# Substitutions in a nanobody against Rubellimicrobium rubrum acylphosphatase

A histidine on a strand of Rubellimicrobium rubrum acylphosphatase marks one side of the site examined here, which extends across an acidic, partly hydrophobic helix to the N-terminal loop. The binder is a 113-residue nanobody, numbered sequentially. All structures and binding effects are computed predictions, with no experimental measurement behind them.

Target sequence: MQGCPVQNDIANLDPSETRARFFISGKVDSQKFPGWIEHYAGRLGLQGRVSAVRPGEVEVIVSGPPDLLDALEIGCSLGPIEVLVDHVRRESLPG

Starting nanobody: DVQLQASGGGSVQAGGSLRLSCVASQNILSIRIMGWYRQVPGSQRERVALINSRYTVYAGSVEGRFTISRDNAKNSIYLQMNNLKPEDSAVYYCRADNERPYWGQGTQVTVSS

Computed backbone of the complex, before any changes:
Amino acid sequence: MQGCPVQNDIANLDPSETRARFFISGKVDSQKFPGWIEHYAGRLGLQGRVSAVRPGEVEVIVSGPPDLLDALEIGCSLGPIEVLVDHVRRESLPG
Amino acid sequence: DVQLQASGGGSVQAGGSLRLSCVASQNILSIRIMGWYRQVPGSQRERVALINSRYTVYAGSVEGRFTISRDNAKNSIYLQMNNLKPEDSAVYYCRADNERPYWGQGTQVTVSS
Repeated sequence: MQGCPVQNDIANLDPSETRARFFISGKVDSQKFPGWIEHYAGRLGLQGRVSAVRPGEVEVIVSGPPDLLDALEIGCSLGPIEVLVDHVRRESLPG
Repeated sequence: DVQLQASGGGSVQAGGSLRLSCVASQNILSIRIMGWYRQVPGSQRERVALINSRYTVYAGSVEGRFTISRDNAKNSIYLQMNNLKPEDSAVYYCRADNERPYWGQGTQVTVSS
């Protein structure tokens, strides 16, 4: 079980909603990874879904408070034991 | 390109502590995710701890014993390792995920019983 994100003392909560697309690349071809991402997003209270799966890359569309998008990003970068994430790129989406 | 210089490894007895440091060649405020990985010979590299501007995350095997931190003024991240165990012995690598991942040279940690 991967660790939960721990918020830094300097971070402030921002209740506004934003929408983003994450491109998660690496050794990420495990069939369990897309479900893991969606479960993890749900645990954070985010609305997120995997929108595409390609060799070595998973694409996620997610919306929610910006602080929690940061939590999802670093949580996915750690990832479950069966994958090894090399890079996460974030693209802002219109609302 | 980001150059990373890791230091602070060494030999300690079980139960001891070490602090690893990693200095980046450019402003770490521009780097979204940094962290520490470790590798035992013959095994694949494993994640230890990651940090971004708001959060830290830890592998379950080190949670509660290790603390990752950053010092933006010194362009550095650190790994405070407490209550060290022989199974923590490994080469520890600093990593930065910028436009692509960058790795530092490893620093050896050896924990004897």

The nanobody's CDR1 meets target E73, its CDR2 covers the helix and N-terminal loop, and its CDR3 reaches target H87. Framework R47 hydrogen-bonds to the target backbone beyond the helix. Each mutant is built on and compared with the current lead, initially the starting design. Substituted residues always belong to the nanobody, and their contact partners to the target.

## R32->K + R54->M + D97->P + R100->N

R32 forms a salt bridge with E73, R54 pairs with D67 and D70, D97 hydrogen-bonds to H87 and the V88 backbone, and R100 grazes H87. Predicted affinity is far lower. No reliable pose emerges, possibly because methionine cannot pair with the acids and proline constrains CDR3.

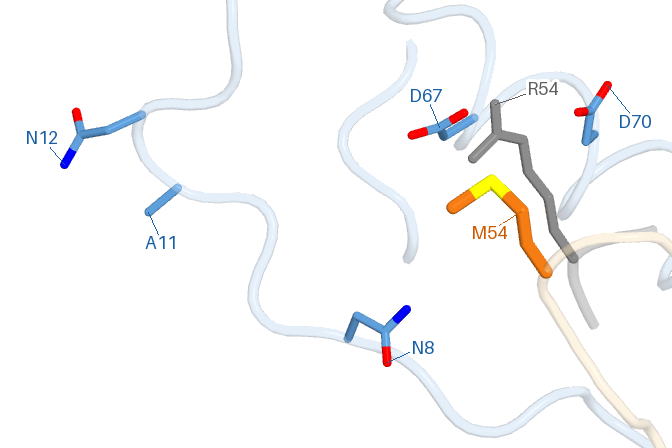
R54->M near target N8, D67 and D70, with the old side chain gray, the new one orange and target residues blue. These views use one predicted model apiece and draw its polar contacts as dashes; only those that persist from model to model count as bonds in the text.

## D97->S + R100->L

Both positions face H87, D97 closely and R100 marginally. The pair is predicted to destabilize the complex severely, leaving its geometry uncertain. Serine may be too short to replace the aspartate, although leucine could also contribute.

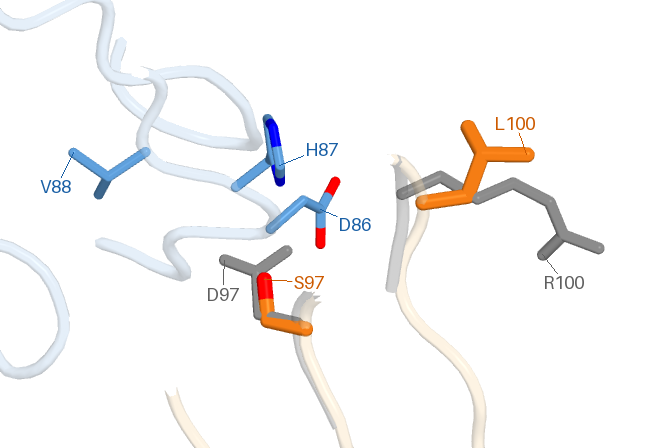
D97->S + R100->L beside target D86, H87 and V88.

## T56->S + D97->N

T56 bonds backbone to backbone with V6, while D97 holds H87 and V88. This mutant is inferior by the score. S56 only brushes V6, N97 drifts toward V85 and D86, and nanobody R95 switches its backbone partner from D86 to V85. Losing threonine's branching or aspartate's charge may loosen these hydrogen bonds.

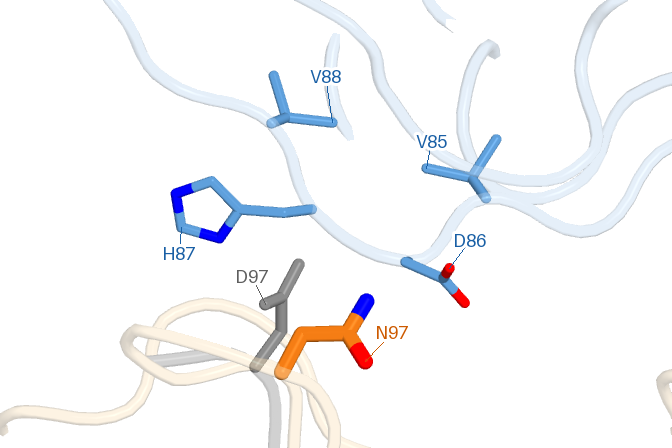
D97->N with target V85, D86, H87 and V88.

## R32->L + S53->G

R32 binds E73 and the V88 backbone, whereas S53 lies lightly against N8 and D70. The result is a large predicted loss, without a dependable pose. Leucine cannot form the salt bridge, and glycine may make CDR2 too flexible.

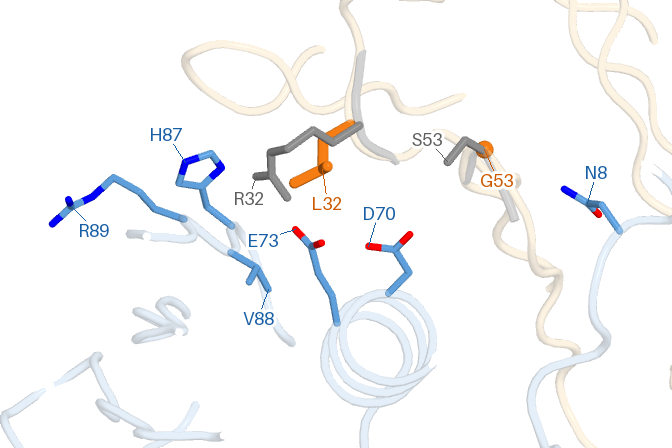
R32->L + S53->G overlaid on the lead's pose, near target N8, D70, E73 and V88.

## L50->W + N52->D + Y58->W + R100->K

L50 rests on I74, S77 and L78, and N52 hydrogen-bonds to the D70 backbone. Y58 pairs with the G3 backbone, and R100 skims H87. The mutant is expected to be a much weaker binder and cannot be placed confidently. Tryptophan may crowd the helix, and D52 would bring negative charge toward D70.

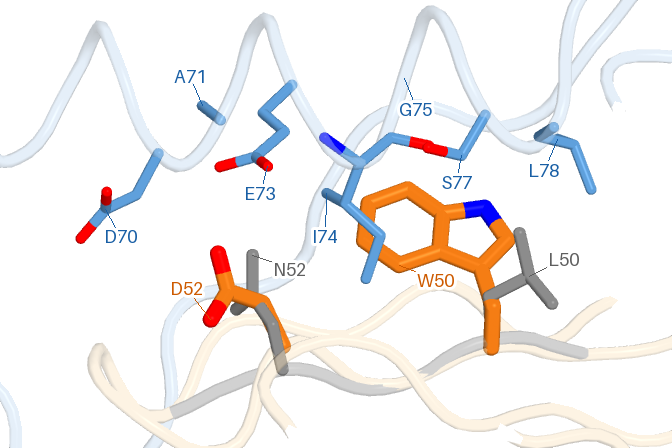
L50->W + N52->D overlaid on the lead's pose, with target D70, I74, S77 and L78.

## L50->K + V57->M + D97->T + R100->L

L50 and V57 share I74 and L78, while D97 and, faintly, R100 contact H87. Predicted affinity is much lower, and the pose is unresolved. A charge on the hydrophobic patch and removal of the aspartate are both plausible causes.

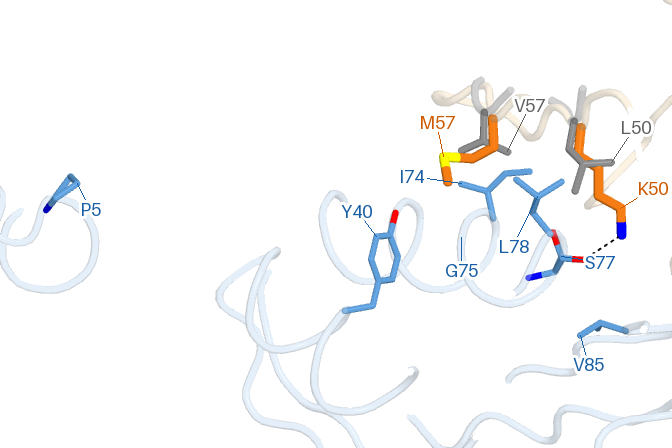
V57->M + L50->K near target P5, I74 and L78.

## Y55->N + Y58->E

Y55 lies between the loop (P5, V6, Q7) and helix (D67, D70, A71), and Y58 bonds to G3 through its backbone. The mutant is far inferior by the score. No trustworthy pose results, perhaps because asparagine cannot fill the ring's space.

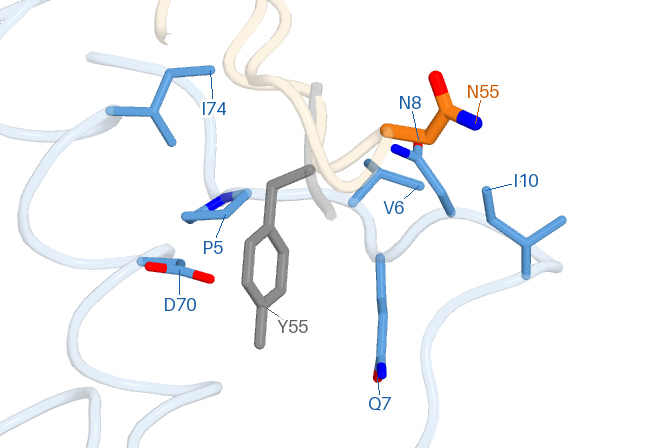
Y55->N overlaid on the lead's pose, with target P5, V6, Q7 and D70.

## L50->H + S53->R + Y55->W + E99->L

L50 covers the helix, S53 grazes N8 and D70, Y55 spans loop and helix, and the E99 backbone bonds to H87. Together the substitutions are predicted to destabilize the complex greatly. With no credible pose, the cause remains unassigned.

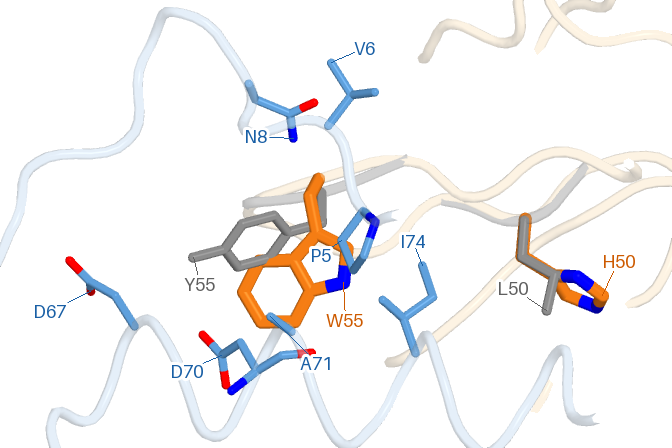
Y55->W + L50->H overlaid on the lead's pose, near target P5, D67, A71 and I74.

## R54->Q + T56->W

R54 pairs with D67 and D70, and both residues make backbone hydrogen bonds, to N8 and V6 respectively. A large predicted loss follows, with the binding mode undefined. Glutamine removes the charge, and tryptophan may disturb the backbone pairing.

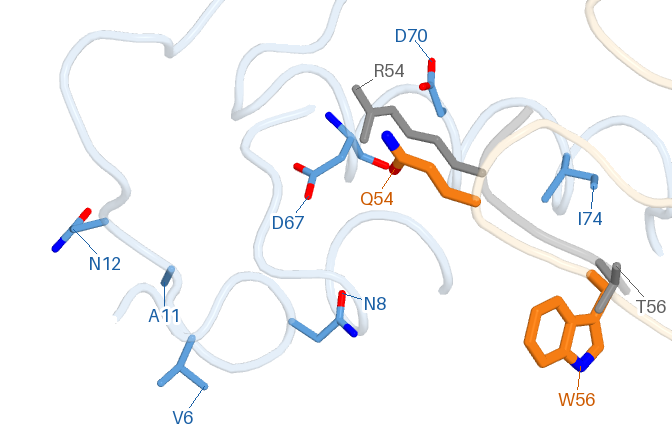
R54->Q + T56->W with target V6, N8, D67 and D70.

## R32->E + L50->W + Y58->S + R100->N

The original residues contact E73, the I74 patch, G3 and, weakly, H87, respectively. A far weaker binder is expected. The pose is uncertain, but E32 would probably repel E73, and W50 may again be too bulky.

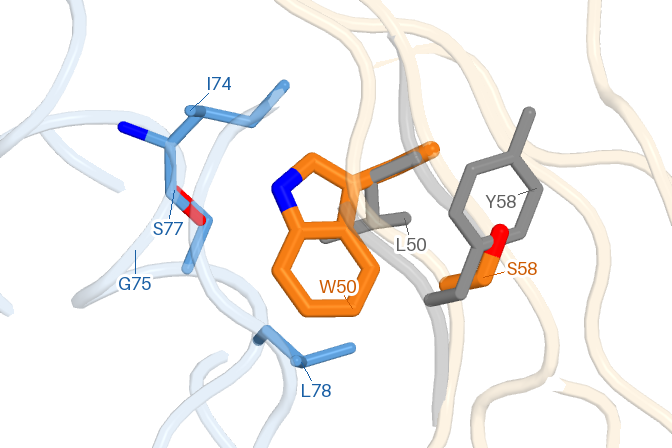
L50->W + Y58->S overlaid on the lead's pose, beside target I74, S77 and L78.

## S30->D + Y55->W

S30 has no stable partner, while Y55 sits between loop and helix and hydrogen-bonds to the D67 backbone. Predicted affinity is higher, and this mutant becomes the current lead. W55 keeps the hydrogen bond and reaches L68, while nanobody I33, R54 and V57 add packing on I74, L13 and G3, respectively. D30 makes no lasting contact, so the larger ring is the likelier cause, though it is not tested alone. The earlier loss with W55 then probably reflects its companion substitutions.

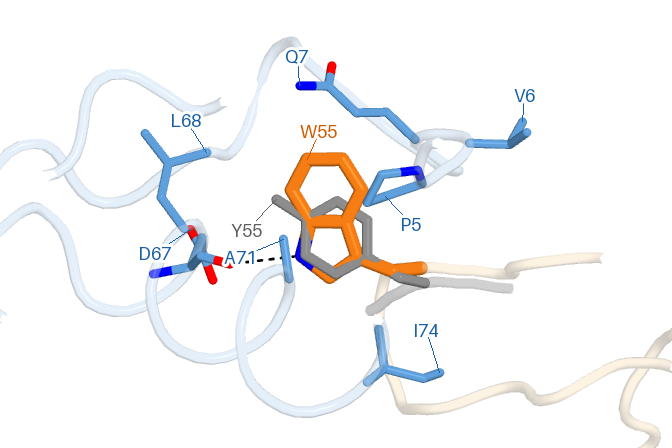
Y55->W among target P5, V6, Q7, D67, L68 and A71.

## W55->F + A59->E

W55 joins loop to helix, and A59 lightly touches Q2 and L78. This pair is predicted to destabilize the complex markedly. F55 still packs on D67, D70 and A71 but loses the loop, L68 and the hydrogen bond, while E59 finds no steady partner. Phenylalanine lacks the donor that tyrosine and tryptophan share, which may explain much of the loss.

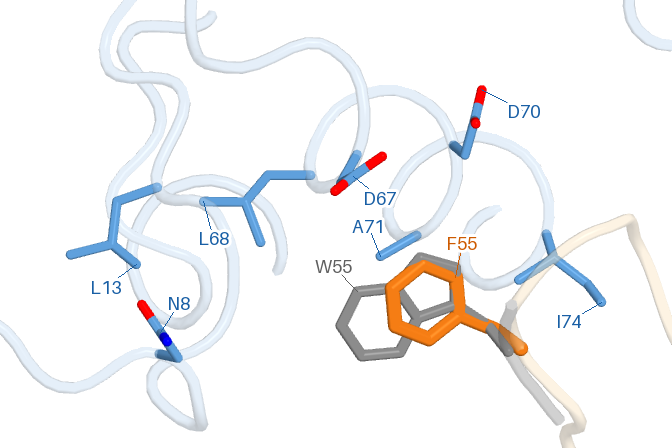
W55->F with target D67, L68, D70 and A71.

## L50->R + I51->T + N52->I + D97->W

L50 and N52 pack on I74, which I51 only grazes; N52 also bonds to D70, and D97 to H87. The mutant is much inferior by the score and has no reliable pose. Replacing both small polar residues with hydrophobic ones probably forfeits their hydrogen bonds.

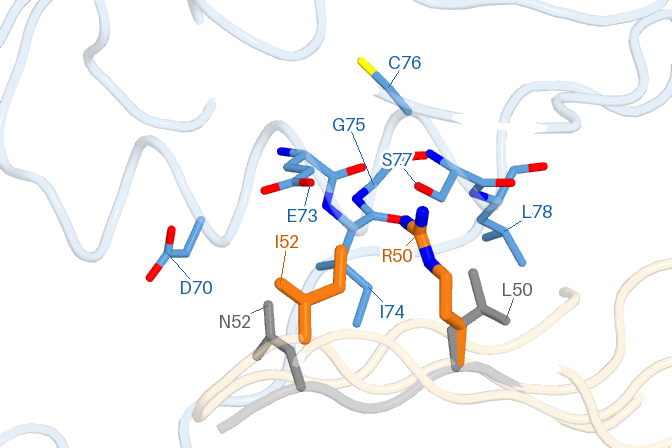
L50->R + N52->I overlaid on the lead's pose, near target D70, I74 and L78.

## R32->I + L50->I + R54->S + W55->F

R32 pairs with E73, L50 covers the helix, R54 now contacts N8, N12, L13 and D67, and W55 bridges loop and helix. Predicted affinity is far lower. The complex is poorly defined, consistent with removing salt bridges and the ring's donor together.

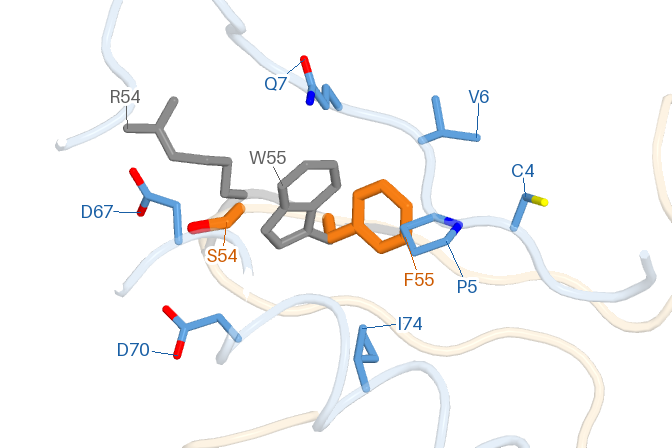
W55->F + R54->S overlaid on the lead's pose, with target P5, V6, D67 and D70.

## L50->Q + T56->M + A59->Y + E99->N

L50 packs on the helix and T56 pairs with V6. A59 skims Q2 and L78, and E99 now only brushes H87. The predicted loss is large, and no convincing pose emerges. Losing threonine's branching may contribute, but the effects cannot be separated.

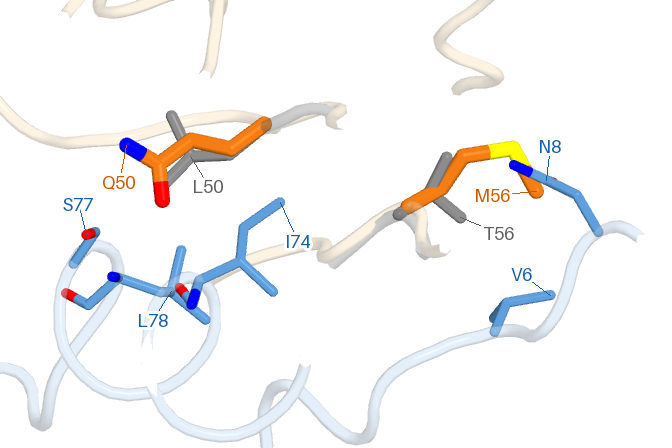
T56->M + L50->Q overlaid on the lead's pose, near target V6, I74 and L78.

## L50->V + I51->T + R95->L + R100->L

L50 contacts I74, S77 and L78, and R95 hydrogen-bonds to the D86 backbone. I51 and R100 lightly touch I74 and H87, respectively. This mutant is expected to be a much weaker binder, with an unresolved pose. Leucine cannot supply arginine's hydrogen bond, and valine may fall short of the helix.

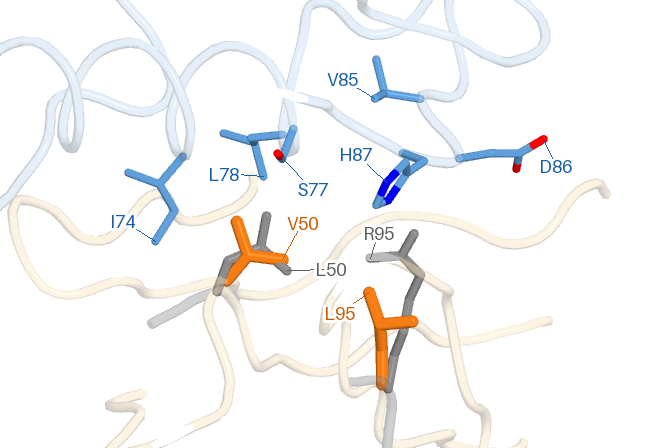
L50->V + R95->L overlaid on the lead's pose, with target I74, L78 and D86.

## L50->Q + R54->K + Y58->E + E99->D

L50 lies on the helix, and R54 pairs with D67 while touching N8, N12 and L13. Y58 now only grazes Q2, G3 and L78, as E99 does H87. The combination is predicted to stabilize the complex and becomes the current lead.

Q50 retains the helix packing, and K54 keeps D67 and N8 but releases N12 and L13. The backbones of E58 and D99 regain hydrogen bonds to G3 and H87, which may underlie the predicted gain, though no substitution is isolated. Nanobody Y37 gains packing on L84, while R47 gains packing on P80 and loses its bond to V83. Q50 and E58 each appeared in an earlier predicted loss, so their companions probably mattered there.

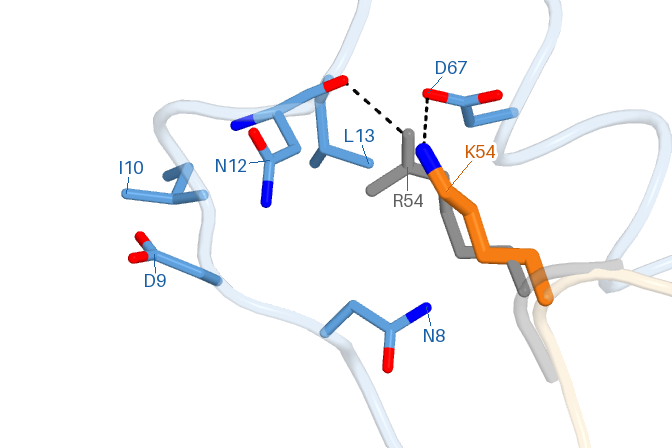
R54->K with target N8, N12, L13 and D67.

## What the predictions favor

The best design carries S30->D + L50->Q + R54->K + Y55->W + Y58->E + E99->D. It has a confidently modelled interface and is far superior to the start by the score.

Final nanobody: DVQLQASGGGSVQAGGSLRLSCVASQNILDIRIMGWYRQVPGSQRERVAQINSKWTVEAGSVEGRFTISRDNAKNSIYLQMNNLKPEDSAVYYCRADNDRPYWGQGTQVTVSS

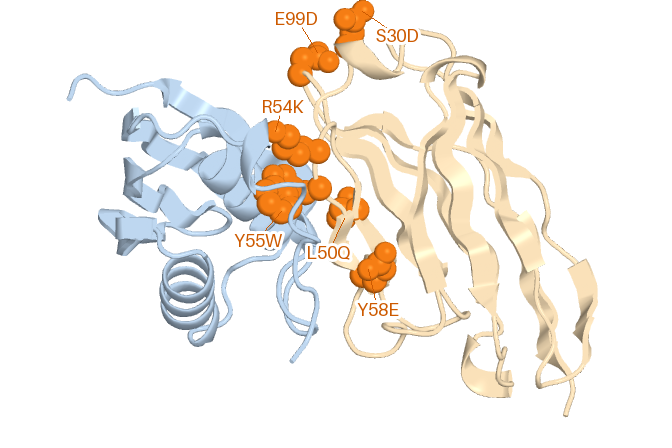
The final complex, with the target pale blue, the nanobody pale orange and side chains that differ from the start as orange spheres.

The predictions favor a large aromatic with a hydrogen-bond donor at nanobody position 55, between the target's N-terminal loop and helix. The acidic helix suits positive partners: R32 for E73, despite nearby target R90, and lysine or arginine at 54 for D67. Its I74 and L78 patch accepts medium-sized, uncharged side chains, with leucine or glutamine at 50 and valine at 57.

Hydrogen bonds secure the rest. Nanobody N52, T56 and E58 engage the backbone of target D70, V6 and G3, and R47 that of L78 to P80. Along the strand, R95 binds the D86 backbone, while D97 and the D99 backbone hold H87.

The changes to avoid are neutralizing position 32 or 54, putting bulk or charge at 50, removing the donor at 55, and replacing T56 or D97. Each accompanies predicted losses, but always alongside other substitutions, so these individual preferences remain inferences.